# An antibody Fv against the ribonuclease P protein

The starting design was an antibody Fv modelled against the protein component of ribonuclease P from Planctomycetota.

Target: MSHTFPKSHHLLSSEQFDRVFAARKSRGDNRLVVYTLPNGLGHPRLGLVVSRKVGNAVVRNRWKRLLREAFRLNQHDLPAADIICLPRPKHTPTLESLSESLQALTRRKR

Starting design: VH: QVQLVQSGAEVKKPGASVKVSCKAFGYTFTDNAIHWVRQAPGQGLEWVGWINLGGRRTNYAQKFQGRVTMTRDTSISTAYMELSRLRSDDTAVYYCARNDEPNPDKIIWGQGTMVTVSS VL: DIQMTQSPSSVSASVGDRVTIACRASESISFGLNWYQQRPGKAPQLLIYAADKLESGVPSRFSGSGSGTDFTLTINSLQPEDFATYYCQQLGSDSWTFGGGTKLEIK

Co-folded model of the target and the binder:
């Protein structure tokens, strides 16, 4: 199984983001708020929304890199859903912590 | 623009297996799933499962676990559904379907394949 | 799995009537709900997607509404060609679930 992150596994357009947000299905922990919407595609897709409240450009880019890496390494265990991650302020991310959050917050509870 | 074309009607005896094909046209083959749905005569629509065309992931409805196998051949953009140990109540039209990639709420359906199971 | 309860199972109505068909989900879903029309011997035809969005080419007398667990399809000013069976479908999980169907009979 490849650990690539192809373009088809990204949310790219505002319409794609809007669909997920309109579903109003979110969960959070101290690191992330995660929105999900089942997509029927048989694989997850990732979108990121990193607010200026999270930090400067360097801090925001670090969040983006780590979240993309966490997704890439864990995608085969994630649900077939469109997933938007929003970092919370006042948390210093690591690959391990974000992988943990991504898996926990996308896991179906029932 | 995307079109799903299914194999022709089948007549089978109880205990046999059937394999229905679904070929995608007008679309660059991707990792997207093909779903299978059946409808017995005079009955409602029943989801059977999906297979991801680009990966090894499947998801089968509990009712069909152990009897259904979904496979694919990406070189010819074709998905397959095989149902084993057929019973008379497996008589149905079997549809393949997929989500439209730009708008996954929209569903594209194949024309259906009638499978008749009779002694 | 999310169960879909569709009601009524059948309805008898006259041309010009308003008809309302309901679907209830066993757990909250967002807007990921479709409505289909199926004529005898044909594949299902999409009418409404995302709970309330009209598919291209579908007459404006069809409308959808609802959220959470309760969804409705409304046909205003019923026409003779609307005689068919109608199904809801949830897309709020990894599996699809359909309502049991509503057969619309013209009086």
């Amino acid at each position: 199984m490849s650990h690539t992150f192809p373009k088809s596994h990204h949310l790219l357009s505002s319409e794609q983001f809007d669909r997920v947000f309109a579903a109003r299905k979110s969960r959070g922990d101290n690191r992330l708020v995660v929105y999900t919407l089942p997509n029927g595609l048989g694989h997850p897709r990732l979108g990121l929304v990193v607010s200026r409240k999270v930090g400067n450009a360097v801090v925001r880019n670090r969040w983006k890199r780590l979240l993309r890496e966490a997704f890439r390494l864990n995608q085969h265990d994630l649900p077939a859903a469109d997933i938007i991650c929003l970092p919370r302020p006042k948390h210093t991310p690591t690959l391990e912590s974000l992988s943990e959050s991504l898996q926990a917050l996308t896991r179906r509870k029932r | 623009q995307v079109q799903l074309v299914q194999s022709g009607a089948e007549v089978k005896k109880p205990g046999a297996s059937v394999k229905v094909s679904c070929k995608a046209f007008g679309y660059t083959f991707t990792d997207n799933a093909i779903h299978w749905v059946r409808q017995a005569p005079g009955q409602g629509l029943e989801w059977v499962g999906w297979i991801n065309l680009g990966g090894r992931r499947t998801n089968y409805a509990q009712k069909f676990q152990g009897r259904v196998t979904m496979t694919r051949d990406t070189s010819i953009s074709t998905a397959y559904m095989e149902l084993s140990r057929l019973r008379s109540d497996d008589t149905a039209v079997y549809y393949c379907a997929r989500n439209d990639e730009p708008n996954p709420d929209k569903i594209i359906w194949g024309q259906g394949t009638m499978v008749t199971v009779s002694s | 799995d999310i169960q879909m309860t569709q009601s009524p199972s059948s309805v008898s109505a006259s041309v010009g009537d308003r008809v309302t068909i309901a679907c209830r989900a066993s757990e909250s879903i967002s807007f990921g709900l479709n409505w289909y029309q199926q004529r005898p011997g044909k594949a299902p035809q999409l009418l409404i997607y995302a709970a309330d969005k009209l598919e291209s080419g579908v007459p404006s007398r069809f409308s959808g509404s609802g959220s959470g667990t309760d969804f409705t399809l409304t046909i205003n000013s019923l026409q003779p060609e609307d005689f068919a069976t109608y199904y809801c479908q949830q897309l709020g999980s990894d599996s699809w679930t359909f309502g049991g169907g509503t057969k619309l009979e013209i009086k």

Antibody residues carry the prefix HC (heavy chain) or LC (light chain) and are numbered sequentially along each chain. Residues without a prefix belong to the target.

The heavy chain surrounded the target loop from Asn39 to His43, with hydrogen bonds from HC Ala33, HC His35 and HC Asn52 to its backbone. On a nearby helix, HC Asp105 formed a salt bridge with Arg19, while LC Ser30 and LC Phe31 rested against the surface formed by Arg19, Ala22 and Ala23. All structures and effects on binding described here came from computation, not experiment.

## The central loop and the neighbouring strands

The first mutant combined HC tryptophan 50 to histidine, HC arginine 56 to tyrosine and HC proline 104 to glutamine. The tryptophan had touched Gly42, the arginine Met1, and the proline Arg19 and Asn39. Engineered into the starting design, these edits were predicted to loosen binding greatly and were dropped. The mutant could not be placed reliably on the target, so no particular contact or edit could be blamed.

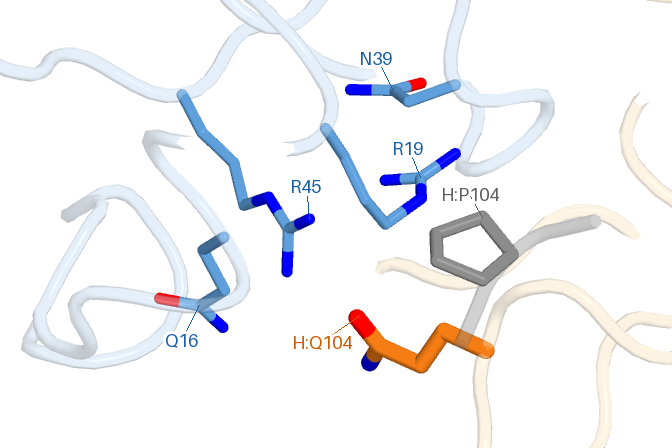
HC proline 104 to glutamine, overlaid on the starting pose, with the old side chain gray, the new one orange, and target Gln16, Arg19, Asn39 and Arg45 blue. Throughout, dashed lines are the polar contacts of just the one model drawn; the text goes by what most predictions agree on, which may be fewer bonds.

LC glycine 92 to tryptophan replaced a residue that only grazed Pro38. In the model, this mutant seemed to bind about as strongly as the starting design, which remained the current lead. The indole lay against Ala23, Lys25 and Leu37, but covering this extra surface brought no evident benefit.

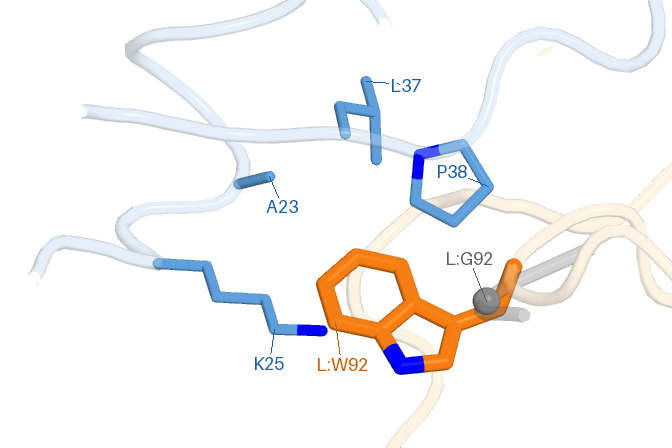
LC glycine 92 to tryptophan, with target Ala23, Lys25, Leu37 and Pro38.

The next mutant joined HC aspartate 105 to tyrosine and LC glycine 32 to leucine with LC glycine 92 to tryptophan. The aspartate had paired with Arg19, LC Gly32 had lacked a stable contact, and LC Gly92 had brushed Pro38. Relative to the current lead, the trio strengthened the predicted association, and all three edits were carried forward.

HC Tyr105 packed against Arg19, Leu37 and Asn39 and hydrogen-bonded to the Pro38 backbone. LC Leu32 met Leu37 and Pro38, and LC Trp92 met Lys25 and Pro38. The antibody shifted, parting HC Trp50 from Gly42 and HC Arg57 from Leu78. Burial of the nonpolar Leu37 and Pro38 plausibly outweighed these losses and the missing salt bridge.

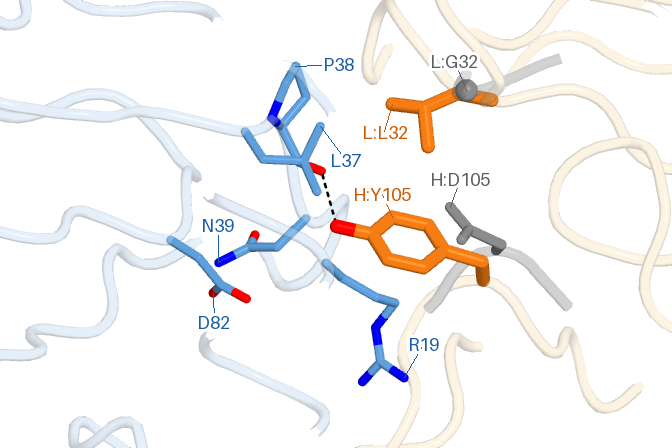
HC aspartate 105 to tyrosine and LC glycine 32 to leucine, with target Arg19, Leu37, Pro38, Asn39 and Asp82.

## Around the heavy-chain rim

HC glycine 55 to tyrosine added a ring where there had been no lasting target contact. The change was computed to be neutral for binding and was not kept. The tyrosine reached His9, His43, Pro44, Gln75 and His76, with a hydrogen bond to Gln75. The cost of stripping water from this largely polar patch may have cancelled the gain.

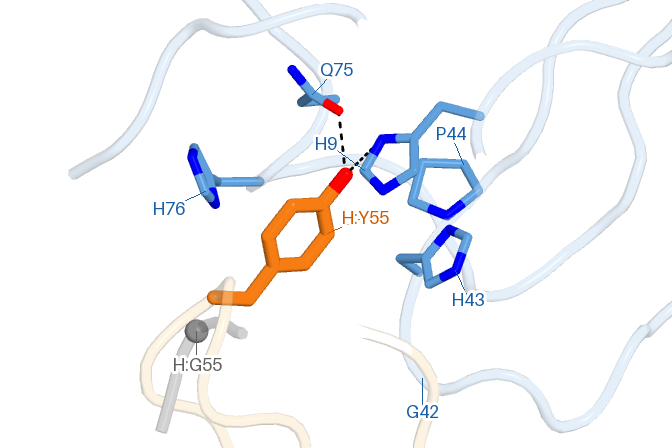
HC glycine 55 to tyrosine, with target His9, Gly42, His43, Pro44, Gln75 and His76.

HC proline 102 to asparagine altered a residue whose backbone hydrogen-bonded to Gln16 and Arg19. Built into the current lead, the edit preserved predicted binding, and the proline stayed. The asparagine retained the bond to Arg19. An interaction made through the main chain probably depended little on the side chain.

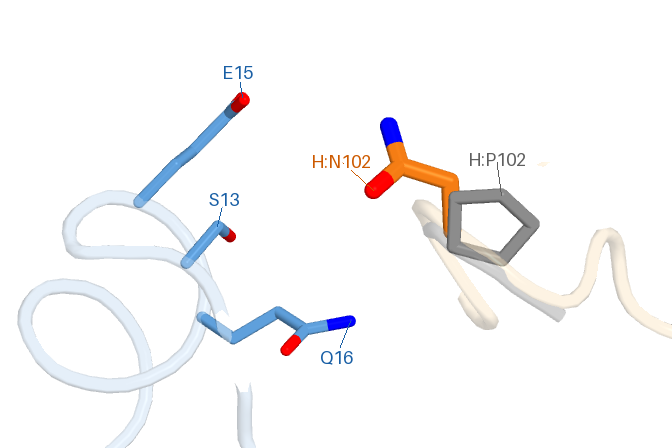
HC proline 102 to asparagine, with target Ser13, Glu15 and Gln16.

## The surface around Pro38 and Ala23

LC tryptophan 92 to glycine removed the ring lying on Lys25 and Pro38. This mutant appeared in the model to bind about as strongly as the current lead, which kept its tryptophan. Glycine scarcely reached Pro38, though several heavy-chain contacts with the central loop appeared. The earlier triple mutant therefore probably owed its gain to HC Tyr105, LC Leu32 or both.

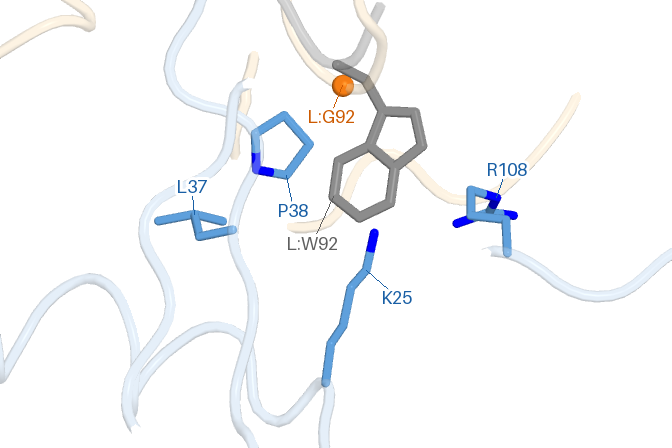
LC tryptophan 92 to glycine, with target Lys25, Leu37, Pro38 and Arg108.

HC aspartate 31 to alanine, HC aspartate 100 to threonine and HC tyrosine 105 to leucine came together. HC Asp31 had bonded to His43, HC Asp100 had grazed Leu41, and the tyrosine had spanned Arg19 and Leu37 through Asn39. Compared with the current lead, the edits greatly weakened the predicted association and were discarded. No dependable pose emerged. Losing the tyrosine's ring and hydroxyl was one plausible cause, but it could not be separated from losing the aspartates.

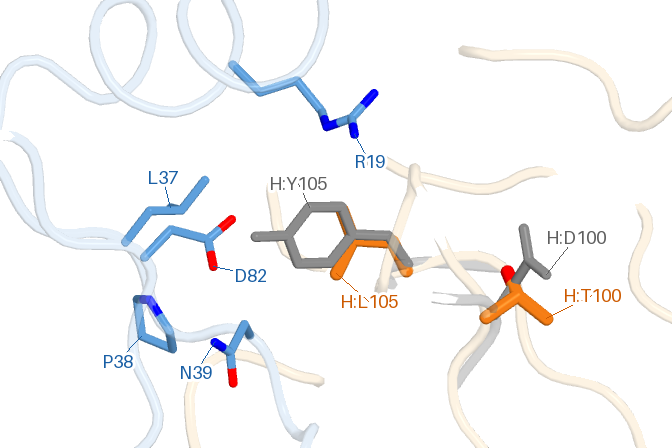
HC tyrosine 105 to leucine and HC aspartate 100 to threonine, overlaid on the earlier pose, with target Arg19, Leu37, Pro38, Asn39 and Asp82.

LC tryptophan 92 to valine again replaced the ring over Lys25 and Pro38. The change was predicted to hurt binding and was set aside. Valine made only glancing contact with Pro38, but so had the tolerated glycine, so lost packing did not explain the result. Valine branches close to the backbone and may have strained the antibody loop.

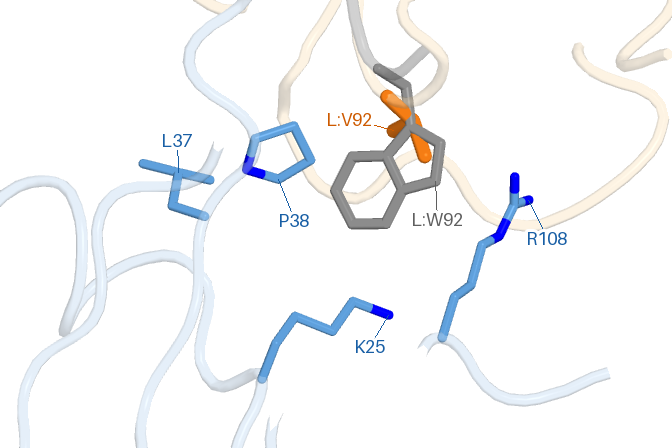
LC tryptophan 92 to valine, with target Lys25, Leu37, Pro38 and Arg108.

LC serine 30 to valine changed a residue that by then only brushed Ala23. Introduced into the current lead, the edit tightened predicted binding and was carried forward. Valine settled on Ala23, while LC Phe31 gained contact with Arg19 and LC Trp92 with Arg108. A nonpolar side chain likely suited the alanine's methyl group better than a hydroxyl had.

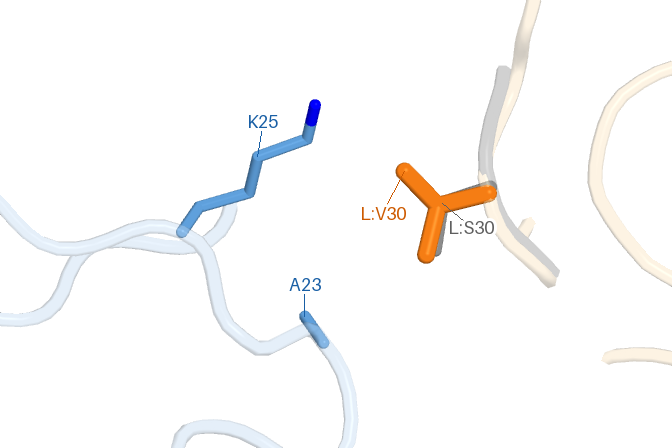
LC serine 30 to valine, with target Ala23 and Lys25.

## Facing Gly40, Leu41 and Gly42

HC asparagine 99 to leucine replaced a side chain lying against Gly40 and Leu41. The modelled mutant seemed to bind far less strongly than the current lead and was dropped. Leucine touched only Gly40, and contacts gained by HC His35, HC Trp50 and HC Arg56 did not compensate. Its bulkier, nonpolar end may have fitted poorly against the target backbone.

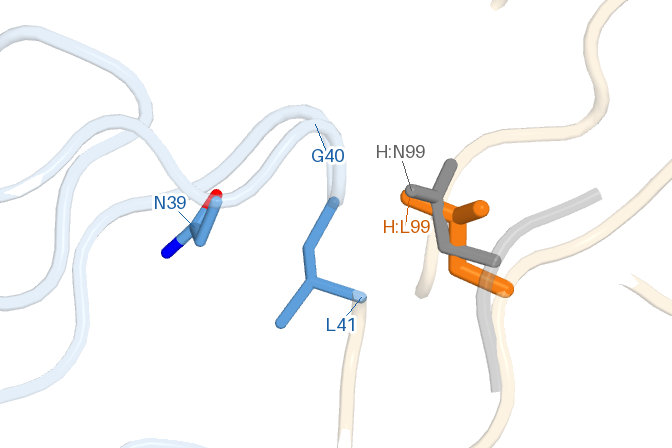
HC asparagine 99 to leucine, with target Asn39, Gly40 and Leu41.

HC asparagine 99 to glycine took the same side chain away from Gly40 and Leu41. Relative to the current lead, this strengthened the computed association, and the edit was kept. Glycine itself hardly touched Leu41, but HC Ala33 now packed there, HC His35 bonded to the Gly40 backbone, and HC Trp50 met Gly42. The latter two contacts had also appeared with leucine, so they were not a sufficient explanation. More likely, the extra room let the target loop sit without crowding.

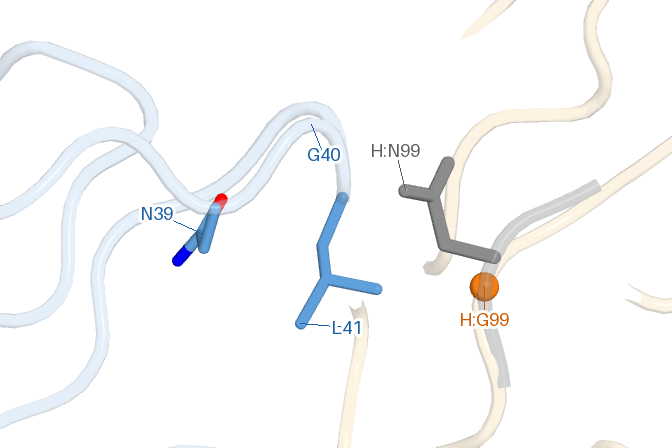
HC asparagine 99 to glycine, with target Asn39, Gly40 and Leu41.

HC arginine 57 to glutamine removed a charge that skimmed Gly42, His76 and Leu78. The change was neutral for predicted binding and was not adopted. Glutamine made no persistent contact, which suggested that the arginine had contributed little.

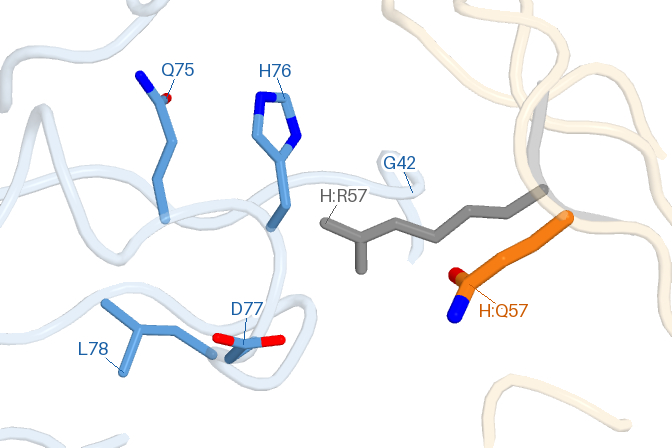
HC arginine 57 to glutamine, with target Gly42, Gln75, His76, Asp77 and Leu78.

## The helix face and the flanks of the loop

Another mutant combined HC glycine 99 to alanine, LC valine 30 to threonine and LC phenylalanine 31 to valine. The glycine had grazed Leu41, the valine had touched Ala23, and the phenylalanine had covered Arg19, Ala22, Ala23 and Leu37. Engineered into the current lead, the edits were predicted to loosen binding sharply and were rejected.

LC Val31 had no steady hold on the target, LC Thr30 lay against Lys25, and HC Ala99 brushed the central loop, while HC Ala33 lost its packing with Leu41. Loss of the aromatic cover was a likely contributor, though no edit was tested alone.

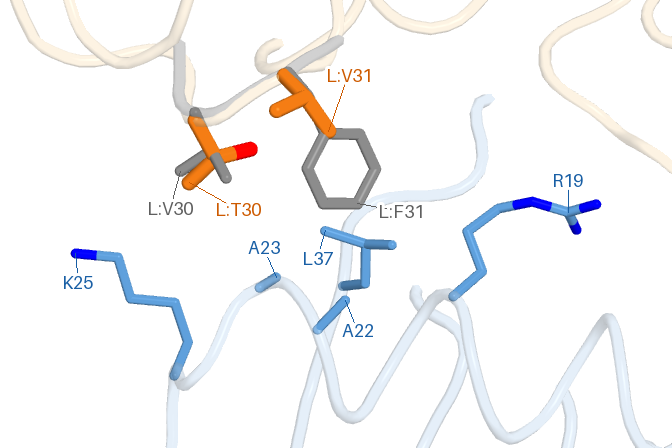
LC phenylalanine 31 to valine and LC valine 30 to threonine, with target Arg19, Ala22, Ala23, Lys25 and Leu37.

Next came HC aspartate 31 to serine, HC alanine 33 to tyrosine and HC proline 104 to glutamine. The aspartate had bonded to His9, the alanine had held Leu41, and the proline had rested on Asn39 and Leu41. By prediction, this mutant bound far less strongly than the current lead, and it was not kept.

HC Ser31 bonded to His43, HC Tyr33 covered Gly40 through Gly42 and Ala80, and HC Gln104 added hydrogen bonds to Arg45 and Asp82. However, HC Asn32 and HC His35 lost their bonds to the central loop, and HC Trp50 left Gly42. The new contacts may have come at the expense of the loop's fit.

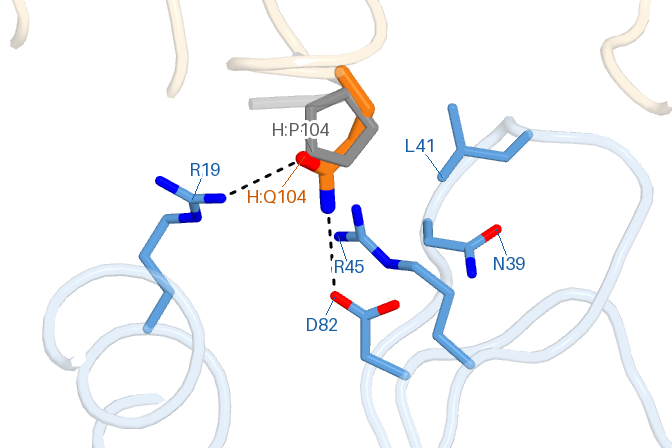
HC proline 104 to glutamine, with target Arg19, Asn39, Leu41, Arg45 and Asp82.

HC aspartate 31 to arginine, HC asparagine 32 to threonine and HC asparagine 52 to serine replaced hydrogen-bond partners of His9, His43 and the Gly42 backbone, respectively. Relative to the current lead, they left the predicted association about the same and were not retained. All three new residues touched the target only lightly. The original bonds may have been worth little more than bonds to water, although opposing effects could have cancelled.

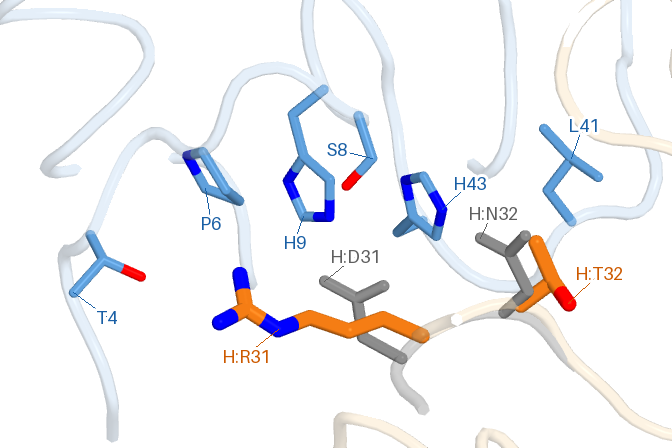
HC aspartate 31 to arginine and HC asparagine 32 to threonine, with target Thr4, Pro6, Ser8, His9, Leu41 and His43.

HC proline 104 to valine exchanged the ring resting on Asn39 and Leu41 for a branched side chain. The change hurt computed binding, so the proline stayed. Valine kept only the Leu41 contact. HC Glu101 traded a backbone bond to Arg45 for a salt bridge, and HC Pro102 lost its bond to Gln16. Proline's rigidity had probably helped shape this antibody loop.

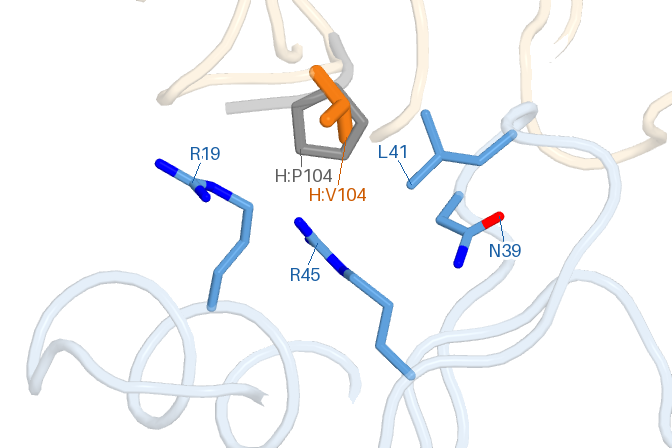
HC proline 104 to valine, with target Arg19, Asn39, Leu41 and Arg45.

LC phenylalanine 31 to tyrosine added a hydroxyl to the ring over Arg19, Ala22, Ala23 and Leu37. Placed in the current lead, the edit was predicted to preserve binding and was not taken up. Tyrosine stayed on both alanines and bonded to the Arg19 backbone, perhaps offsetting its reduced packing.

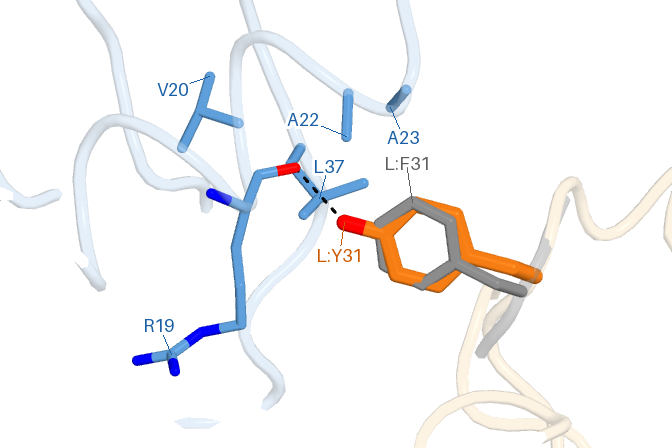
LC phenylalanine 31 to tyrosine, with target Arg19, Val20, Ala22, Ala23 and Leu37.

## The interface as a whole

The best design carried HC asparagine 99 to glycine, HC aspartate 105 to tyrosine, LC serine 30 to valine, LC glycine 32 to leucine and LC glycine 92 to tryptophan. Its interface was modelled with confidence, and its predicted binding was far stronger than that of the starting design.

Final design: VH: QVQLVQSGAEVKKPGASVKVSCKAFGYTFTDNAIHWVRQAPGQGLEWVGWINLGGRRTNYAQKFQGRVTMTRDTSISTAYMELSRLRSDDTAVYYCARGDEPNPYKIIWGQGTMVTVSS VL: DIQMTQSPSSVSASVGDRVTIACRASESIVFLLNWYQQRPGKAPQLLIYAADKLESGVPSRFSGSGSGTDFTLTINSLQPEDFATYYCQQLWSDSWTFGGGTKLEIK

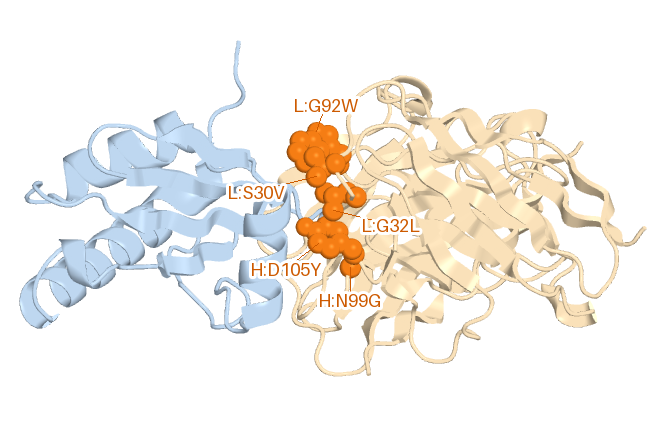
The final complex, with the target pale blue, the antibody pale orange and the side chains that differ from the start as orange spheres.

The predictions favored nonpolar and aromatic cover for the surface formed by Arg19, Ala22, Ala23, Leu37 and Pro38. This came from LC Val30, phenylalanine or tyrosine at LC 31, and the pair HC Tyr105 and LC Leu32, whose separate contributions remained unresolved. At the central loop, they favored glycine at HC 99 and proline at HC 104, with HC Ala33, HC His35 and HC Trp50 lying close against Gly40 through Gly42.

Extra aromatic contact at HC 55 or LC 92 brought no clear predicted gain by itself. The single edits to avoid were leucine at HC 99 and valine at HC 104 or LC 92. With less certainty, because the edits came in groups, the predictions also argued against enlarging HC Ala33, placing glutamine at HC 104, or removing the rings of HC Tyr105 and LC Phe31.